The target is a DUF6894 domain-containing protein from Methylobacterium, or possibly one domain of it. Its site spans a helix, neighbouring strands and loops, and is rich in arginine and lysine.

Target sequence: MPTRLYRFHCTDGHDLVADLRGKRLPTVALVRMHAERVALKLMRGGGKLDWSAWQVDVYDATGRPVTSKPFTDLLR

Starting antibody Fv: VH: EVQLVESGGGLVQPGGSLRLSCEASEISLEDYEMNWVRQAPGKGLEWVSIIVEEDDTHYADSVKGRFTISRDNSKNTMYLQMNSLRAEDTAVYYCAREFEFDAFDFWGQGTLVTVSS VL: QSVLTQPPSVSAAPGQKVTISCSGSSSNPFSGDISWYQQLPGTAPKLLIYDNNKRASGIPDRFSGSKSGTSATLGITGLQTGDEADYYCGTSDYTTPKDVFGGGTKLTVL

Structure prediction before any mutation:
Amino acid sequence: MPTRLYRFHCTDGHDLVADLRGKRLPTVALVRMHAERVALKLMRGGGKLDWSAWQVDVYDATGRPVTSKPFTDLLR
Amino acid sequence: EVQLVESGGGLVQPGGSLRLSCEASEISLEDYEMNWVRQAPGKGLEWVSIIVEEDDTHYADSVKGRFTISRDNSKNTMYLQMNSLRAEDTAVYYCAREFEFDAFDFWGQGTLVTVSS
Amino acid sequence: QSVLTQPPSVSAAPGQKVTISCSGSSSNPFSGDISWYQQLPGTAPKLLIYDNNKRASGIPDRFSGSKSGTSATLGITGLQTGDEADYYCGTSDYTTPKDVFGGGTKLTVL
Repeated sequence: MPTRLYRFHCTDGHDLVADLRGKRLPTVALVRMHAERVALKLMRGGGKLDWSAWQVDVYDATGRPVTSKPFTDLLR
Repeated sequence: EVQLVESGGGLVQPGGSLRLSCEASEISLEDYEMNWVRQAPGKGLEWVSIIVEEDDTHYADSVKGRFTISRDNSKNTMYLQMNSLRAEDTAVYYCAREFEFDAFDFWGQGTLVTVSS
Repeated sequence: QSVLTQPPSVSAAPGQKVTISCSGSSSNPFSGDISWYQQLPGTAPKLLIYDNNKRASGIPDRFSGSKSGTSATLGITGLQTGDEADYYCGTSDYTTPKDVFGGGTKLTVL
């Protein structure tokens, strides 16, 4: 199954949690699902921080933006 | 049926070198995050290295600078070049496929590396 | 570096239930999803549970997984002598490019 490499960086505009590894995924639907998991994992590990300004910015292997997901969308 | 077959293990002296291979069938290795995991005799599993693509490789601290993971997509084969081998590198080495949920869903049967004088 | 803590051994009689725990440390507060692996004597590990609580293909429903806070649990009901094996938890941290395993738990069925 053909895959592409994506990177899932999390930021609030000031701090950056960079994806140093990347993830190979075959579809944009799985990319969106993985972005959700990345955000939830960060919130679980970060304790009781205020996540309201945070988002996951997803890039392809060439550095082009693919999608972006605010953490607040995942708290619904 | 997907198969991962490791080879290249053997007896080597401390300070020596060895290259392990993992050949895959029924899947293309370049589509997956491929890993080496080792297990010393009587001990637990230890993650060693991952290749996500040629310039995206990572290593456990215990092997950094001594081991190099690579692959040859035309042969559908992953490699682990092991240099400056030490007694504590003695283990069965598994290749393992990592996918979707960051779980190792497919494993080879392993190849034994023994580092002894 | 991440450390996952498991009890070194557990035991129970055939037909009973056992649980095996997996706990993160303060330096790795267990943010990642958990997988569980069974290693029968002399064999390669086999995936049992992924994404905290999902069974891998072919794994019977007497194996279950859960995760709460800094702890994860593998449950095995209806124990059989063939369940005697070593069990490992595993996780990855997407922000550091490393995968880690717990130290392993030897299950003895008495």

Every verdict on binding comes from a prediction, and the structures too are computed rather than measured. Numbering runs sequentially along each chain, with no antibody scheme.

## Round 1: heavy-chain E33Q

E33, in CDR-H1, forms salt bridges with the target's R21 and K23. If E33Q is introduced, binding is predicted to weaken, so the starting Fv remains the working design. Glutamine still packs on K23 and hydrogen-bonds to the R24 backbone, but both bridges go, which probably explains the drop.

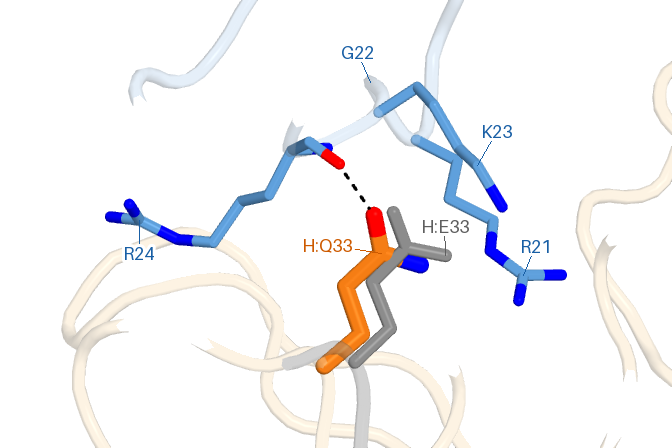
Heavy-chain E33Q beside target R21, K23 and R24, with the old side chain gray, the new one orange and the target's residues blue. Here and below, any dashes link polar atoms that lie close in one sampled model; some don't hold up in repeat predictions, and the text doesn't count them.

## Round 2: heavy-chain H58Y, light-chain Y94M

H58 (CDR-H2) grazes target L20 and R21, while Y94 (CDR-L3) rests on V38 in the helix. Predicted binding against the working design: far weaker, and the pair is dropped. No reliable pose emerges, so the contacts offer no explanation.

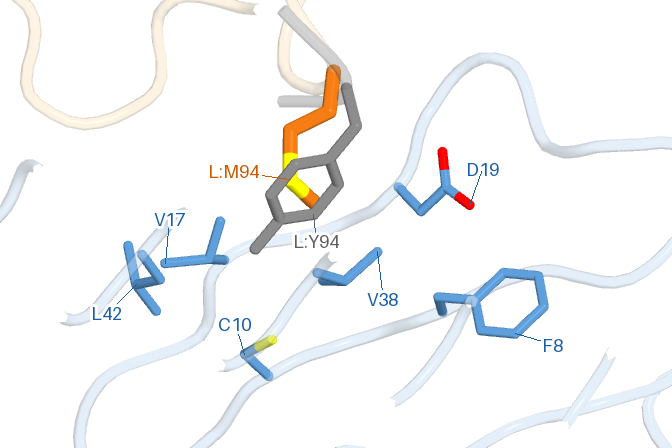
Light-chain Y94M near target D19, V38 and L42.

## Round 3: heavy-chain E30R, light-chain D33R

E30 (CDR-H1) hydrogen-bonds through its backbone to target R24, and D33 (CDR-L1) pairs with K41 and R44. Carrying both arginines, the binder is predicted to fall far short of the working design, which stays. The pose is uncertain, but swapping two acids for bases at such a positive site plausibly causes repulsion.

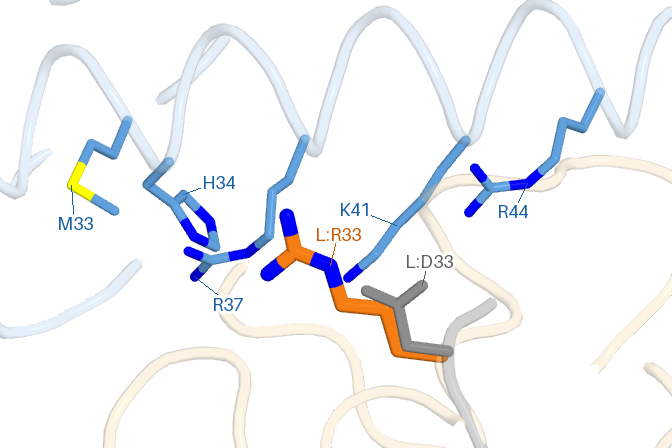
Light-chain D33R laid onto the earlier pose, near target R37, K41 and R44.

## Round 4: light-chain Y94I/P97W

In CDR-L3, Y94 sits against target V38 and P97 against R21. With both mutations, binding is expected to stay about the same, and neither is kept. I94 packs on K41 and W97 covers L20 and R21, suggesting this loop accepts other hydrophobic shapes without profiting.

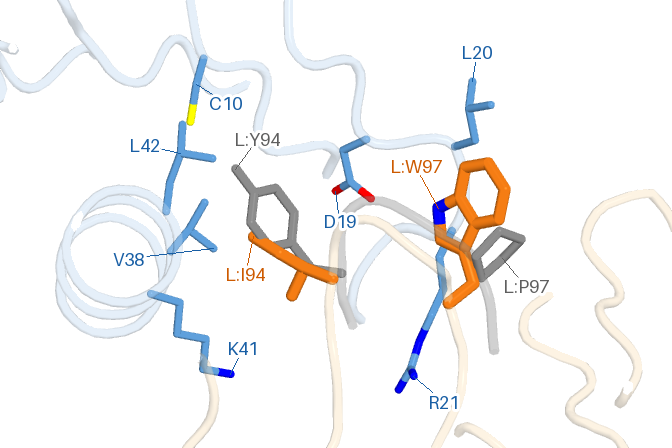
Light-chain Y94I/P97W with target L20, R21, V38 and K41.

## Round 5: heavy-chain D56H, light-chain D33G

D56 (CDR-H2) bridges to the target's strand residue R7, and D33 to K41 and R44. This pair versus the working design: far weaker in prediction, and discarded. The model finds no convincing pose. Losing acids at two separate parts of the site is a likely cause, though their shares are unknown.

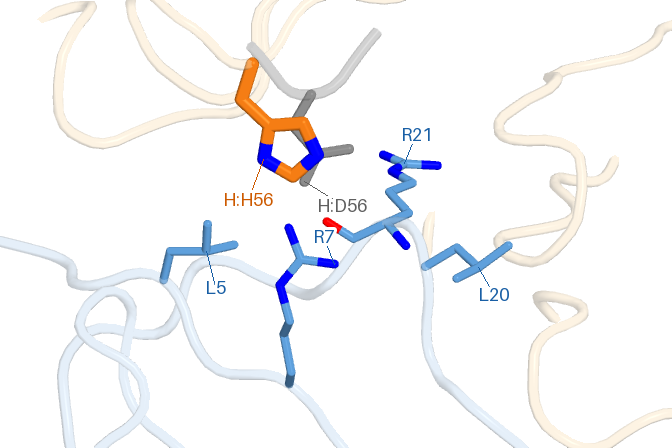
Heavy-chain D56H near target L5, R7 and R21.

## Round 6: heavy-chain D31Y/I50P

D31 (CDR-H1) lies along target M1, P2 and T3, hydrogen-bonding to T3, and I50 (CDR-H2) packs on R21. The variant is predicted to underperform the working design badly and is set aside. The pose shifts, Y31 loses the T3 bonds, P50 hardly reaches R21, and heavy-chain E33 lets go of K23. Proline may also distort its strand.

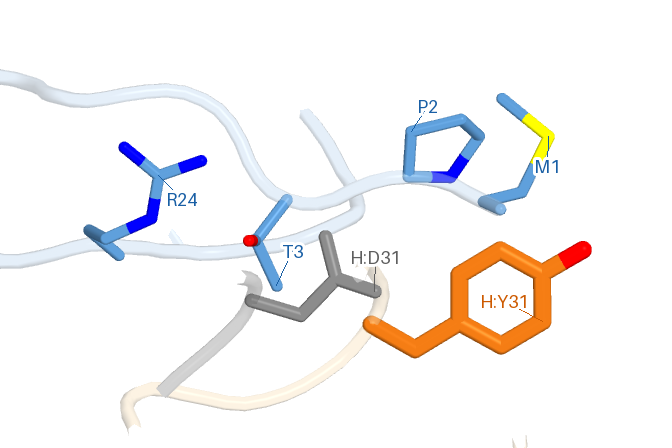
Heavy-chain D31Y beside target M1, P2 and T3.

## Round 7: heavy-chain F99N

F99, in CDR-H3, leans on target P26. If it becomes asparagine, binding is predicted to improve, and this becomes the working design. N99 makes a backbone hydrogen bond to K23, so the smaller residue may let the loop settle against that strand. The gain comes even though heavy-chain E33 loses its bridge to R21.

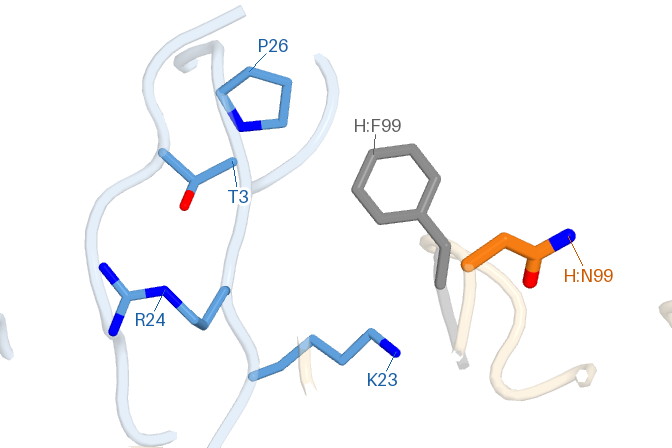
Heavy-chain F99N with target K23, R24 and P26.

## Round 8: heavy-chain E33W/D56E

E33 now packs on target K23 and R24 and bridges to K23, while D56 holds R7. Modelled binding relative to the working design: far weaker, so both are rejected. There is no trustworthy pose. Tryptophan might crowd the strand, or the longer acid might miss R7.

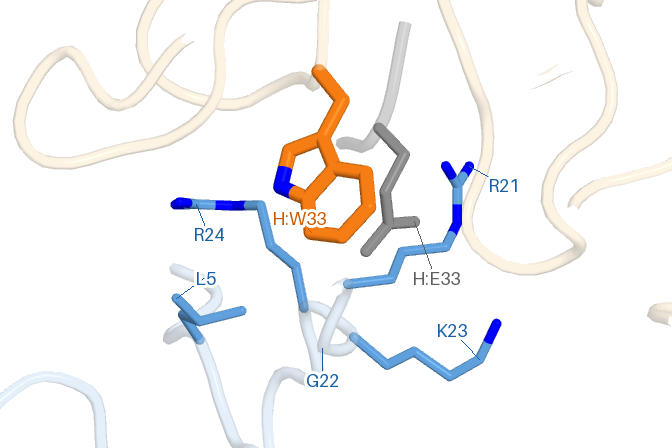
Heavy-chain E33W near target R21, K23 and R24.

## Round 9: heavy-chain H58Q, light-chain Y94K

H58 brushes target L20 and R21, and Y94 now packs on H34. With these two mutations, the binder is predicted to trail the working design by a wide margin, and neither stays. Without a dependable pose, the cause is unclear.

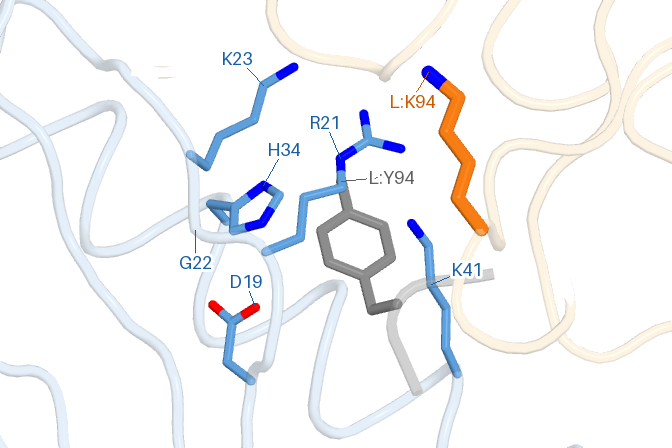
Light-chain Y94K laid onto the earlier pose, near target R21, H34 and K41.

## Round 10: heavy-chain V52E, light-chain Y94M

V52 (CDR-H2) packs on target L5, and Y94 on H34. If both are replaced, binding is expected to weaken sharply, so the working design stands. No clear pose forms. A charge against leucine could be costly, but Y94M also appears in round 2 and may contribute.

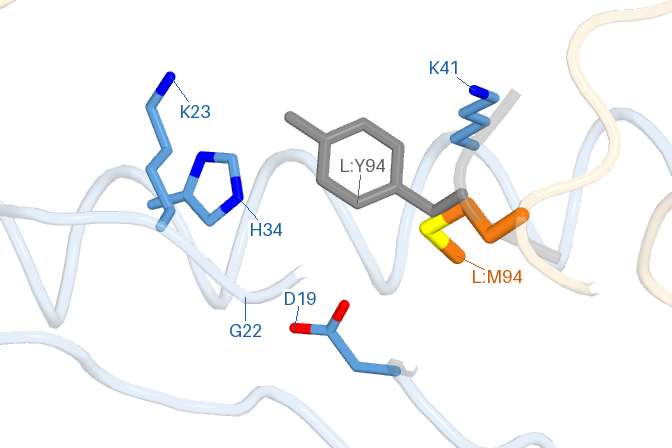
Light-chain Y94M near target K23, H34 and K41.

## Round 11: light-chain F30I/G32E

In CDR-L1, F30 has no steady target contact and G32 only skims K41. F30I/G32E versus the working design: stronger in prediction, and both are carried forward. E32 forms a salt bridge with K41, while heavy-chain F101 and light-chain S31 gain backbone hydrogen bonds to R37 and R44. An extra acid suits this basic helix, though I30, still out of contact, could help by shaping the loop.

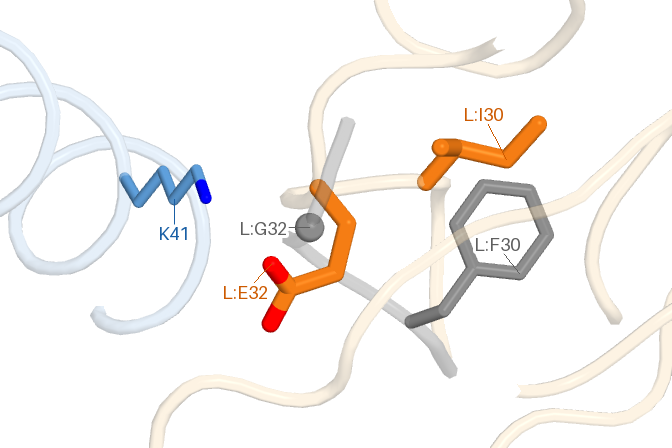
Light-chain F30I/G32E with target K41.

## Round 12: heavy-chain L29I/E100W

L29 (CDR-H1) makes no lasting contact, and E100 (CDR-H3) only brushes target residues including L25 and L30. Carrying this pair, the binder is predicted to outperform the working design and replaces it. W100 packs on T3, R24, L25, P26 and L30, a largely nonpolar patch that probably suits an indole better than a carboxylate. I29 stays off the target, and its effect is not isolated.

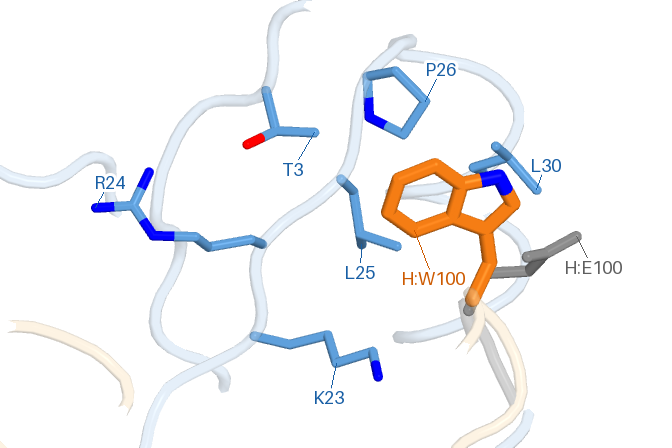
Heavy-chain E100W among target T3, R24, L25, P26 and L30.

## Round 13: heavy-chain E33Q, light-chain S92Q

E33 bridges to target K23 and hydrogen-bonds to the R24 backbone, whereas S92 (CDR-L3) has no steady contact. If both become glutamine, predicted binding is about unchanged, and neither is adopted. Q33 keeps the packing and hydrogen bond, which may now suffice, and Q92 just reaches R21.

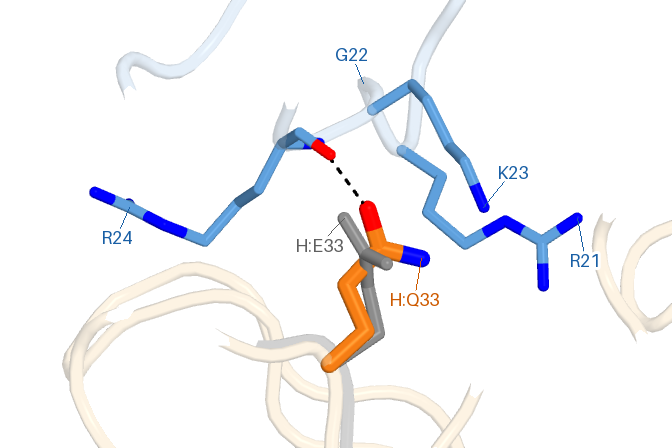
Heavy-chain E33Q beside target R21, K23 and R24.

## Round 14: light-chain Y94K

Y94 packs on target H34, V38 and K41. Y94K against the working design: equivalent in prediction, and not kept. Lysine gives up that packing and sits near the like-charged R21, so the tyrosine seems dispensable here. That casts suspicion on H58Q in round 9, although the background has since changed.

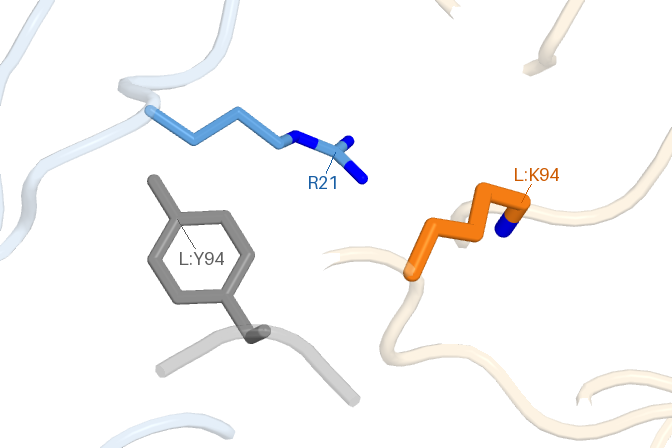
Light-chain Y94K near target R21, with the old binder laid onto the new pose.

## Round 15: heavy-chain Y32R, light-chain D33H

Y32 (CDR-H1) grazes target R24, and D33 now bridges to R37 and R44. This variant is predicted to underperform the working design, which is retained. H33 packs on R37 and hydrogen-bonds to its backbone but makes neither bridge, and R32 adds positive charge near R24. Either change could account for the loss.

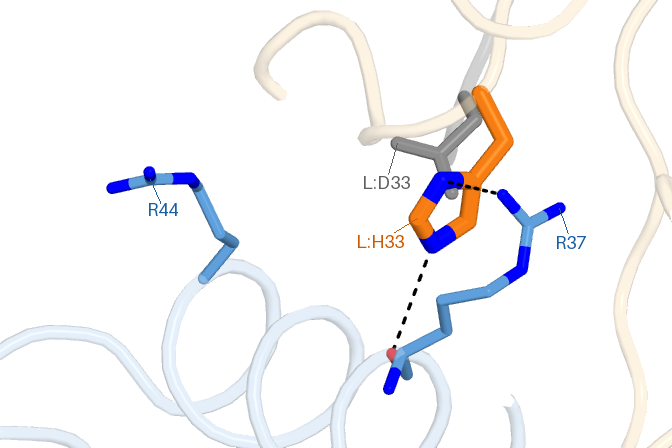
Light-chain D33H with target R37 and R44.

## Round 16: heavy-chain D31K, light-chain Y94S

D31 makes several hydrogen bonds to target T3, and Y94 lies against the helix. If both mutations go in, binding is expected to weaken, so they are left out. K31 keeps only its backbone bond to T3 and adds one to the M1 backbone, while S94 makes glancing contacts. Since position 94 tolerates other substitutions, D31K is the likelier cause.

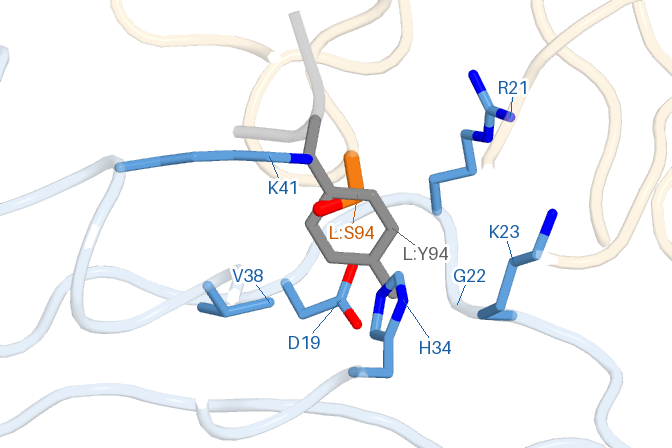
Light-chain Y94S near target R21, H34, V38 and K41.

## Round 17: heavy-chain E33Q

E33 still pairs with target K23 and packs on K23 and R24. E33Q alone versus the working design: equivalent in prediction, so glutamate stays. Q33 preserves the packing and the hydrogen bond to the R24 backbone. Unlike in round 1, there is no R21 bridge to lose, which may be why the charge matters less.

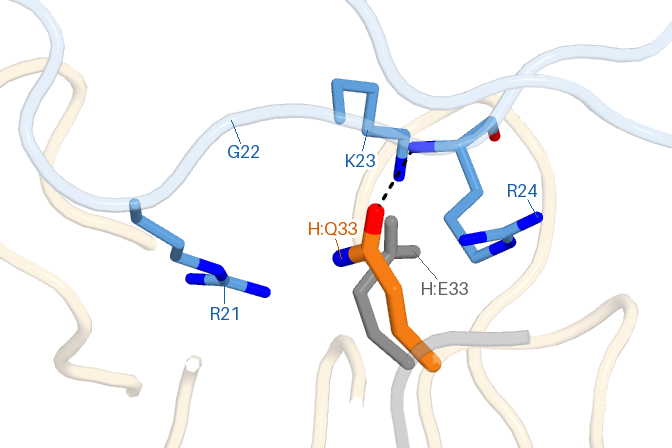
Heavy-chain E33Q with target K23 and R24.

## What the predictions favor

The best design is the one from round 12, with heavy-chain L29I/F99N/E100W and light-chain F30I/G32E. It is predicted to bind far better than the start, with a confidently modelled interface.

Final sequence: VH: EVQLVESGGGLVQPGGSLRLSCEASEISIEDYEMNWVRQAPGKGLEWVSIIVEEDDTHYADSVKGRFTISRDNSKNTMYLQMNSLRAEDTAVYYCARENWFDAFDFWGQGTLVTVSS VL: QSVLTQPPSVSAAPGQKVTISCSGSSSNPISEDISWYQQLPGTAPKLLIYDNNKRASGIPDRFSGSKSGTSATLGITGLQTGDEADYYCGTSDYTTPKDVFGGGTKLTVL

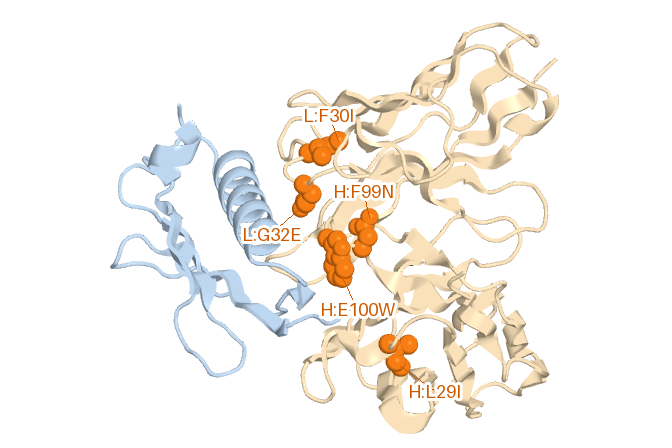
The whole final complex, with the target pale blue, the binder pale orange and side chains that differ from the start as orange spheres.

The predictions favor acids facing the target's basic residues. Heavy-chain D56 meets R7, E98 meets R21, and D102 meets R21, K23 and R37, while light-chain D33 and D51 pair with the helix arginines. Light-chain E32 also fits, though it ends up packing on K41 rather than bridging to it.

The nonpolar patches appear to want matching side chains: heavy-chain W100 over L25, P26 and L30, F101 on M33 and R37, and V52 on L5. Small polar residues suit heavy-chain 31, beside T3, and 99, beside K23. Heavy-chain 33 takes glutamate or, in the later design, glutamine, and light-chain 94 is fairly permissive.

The predictions argue against removing the acid at light-chain 33, adding positive charge to CDR-H1, or disturbing heavy-chain 31, 50, 52, 56 and 58. Each of those changes comes paired with another mutation, so these are cautions rather than rules for single positions.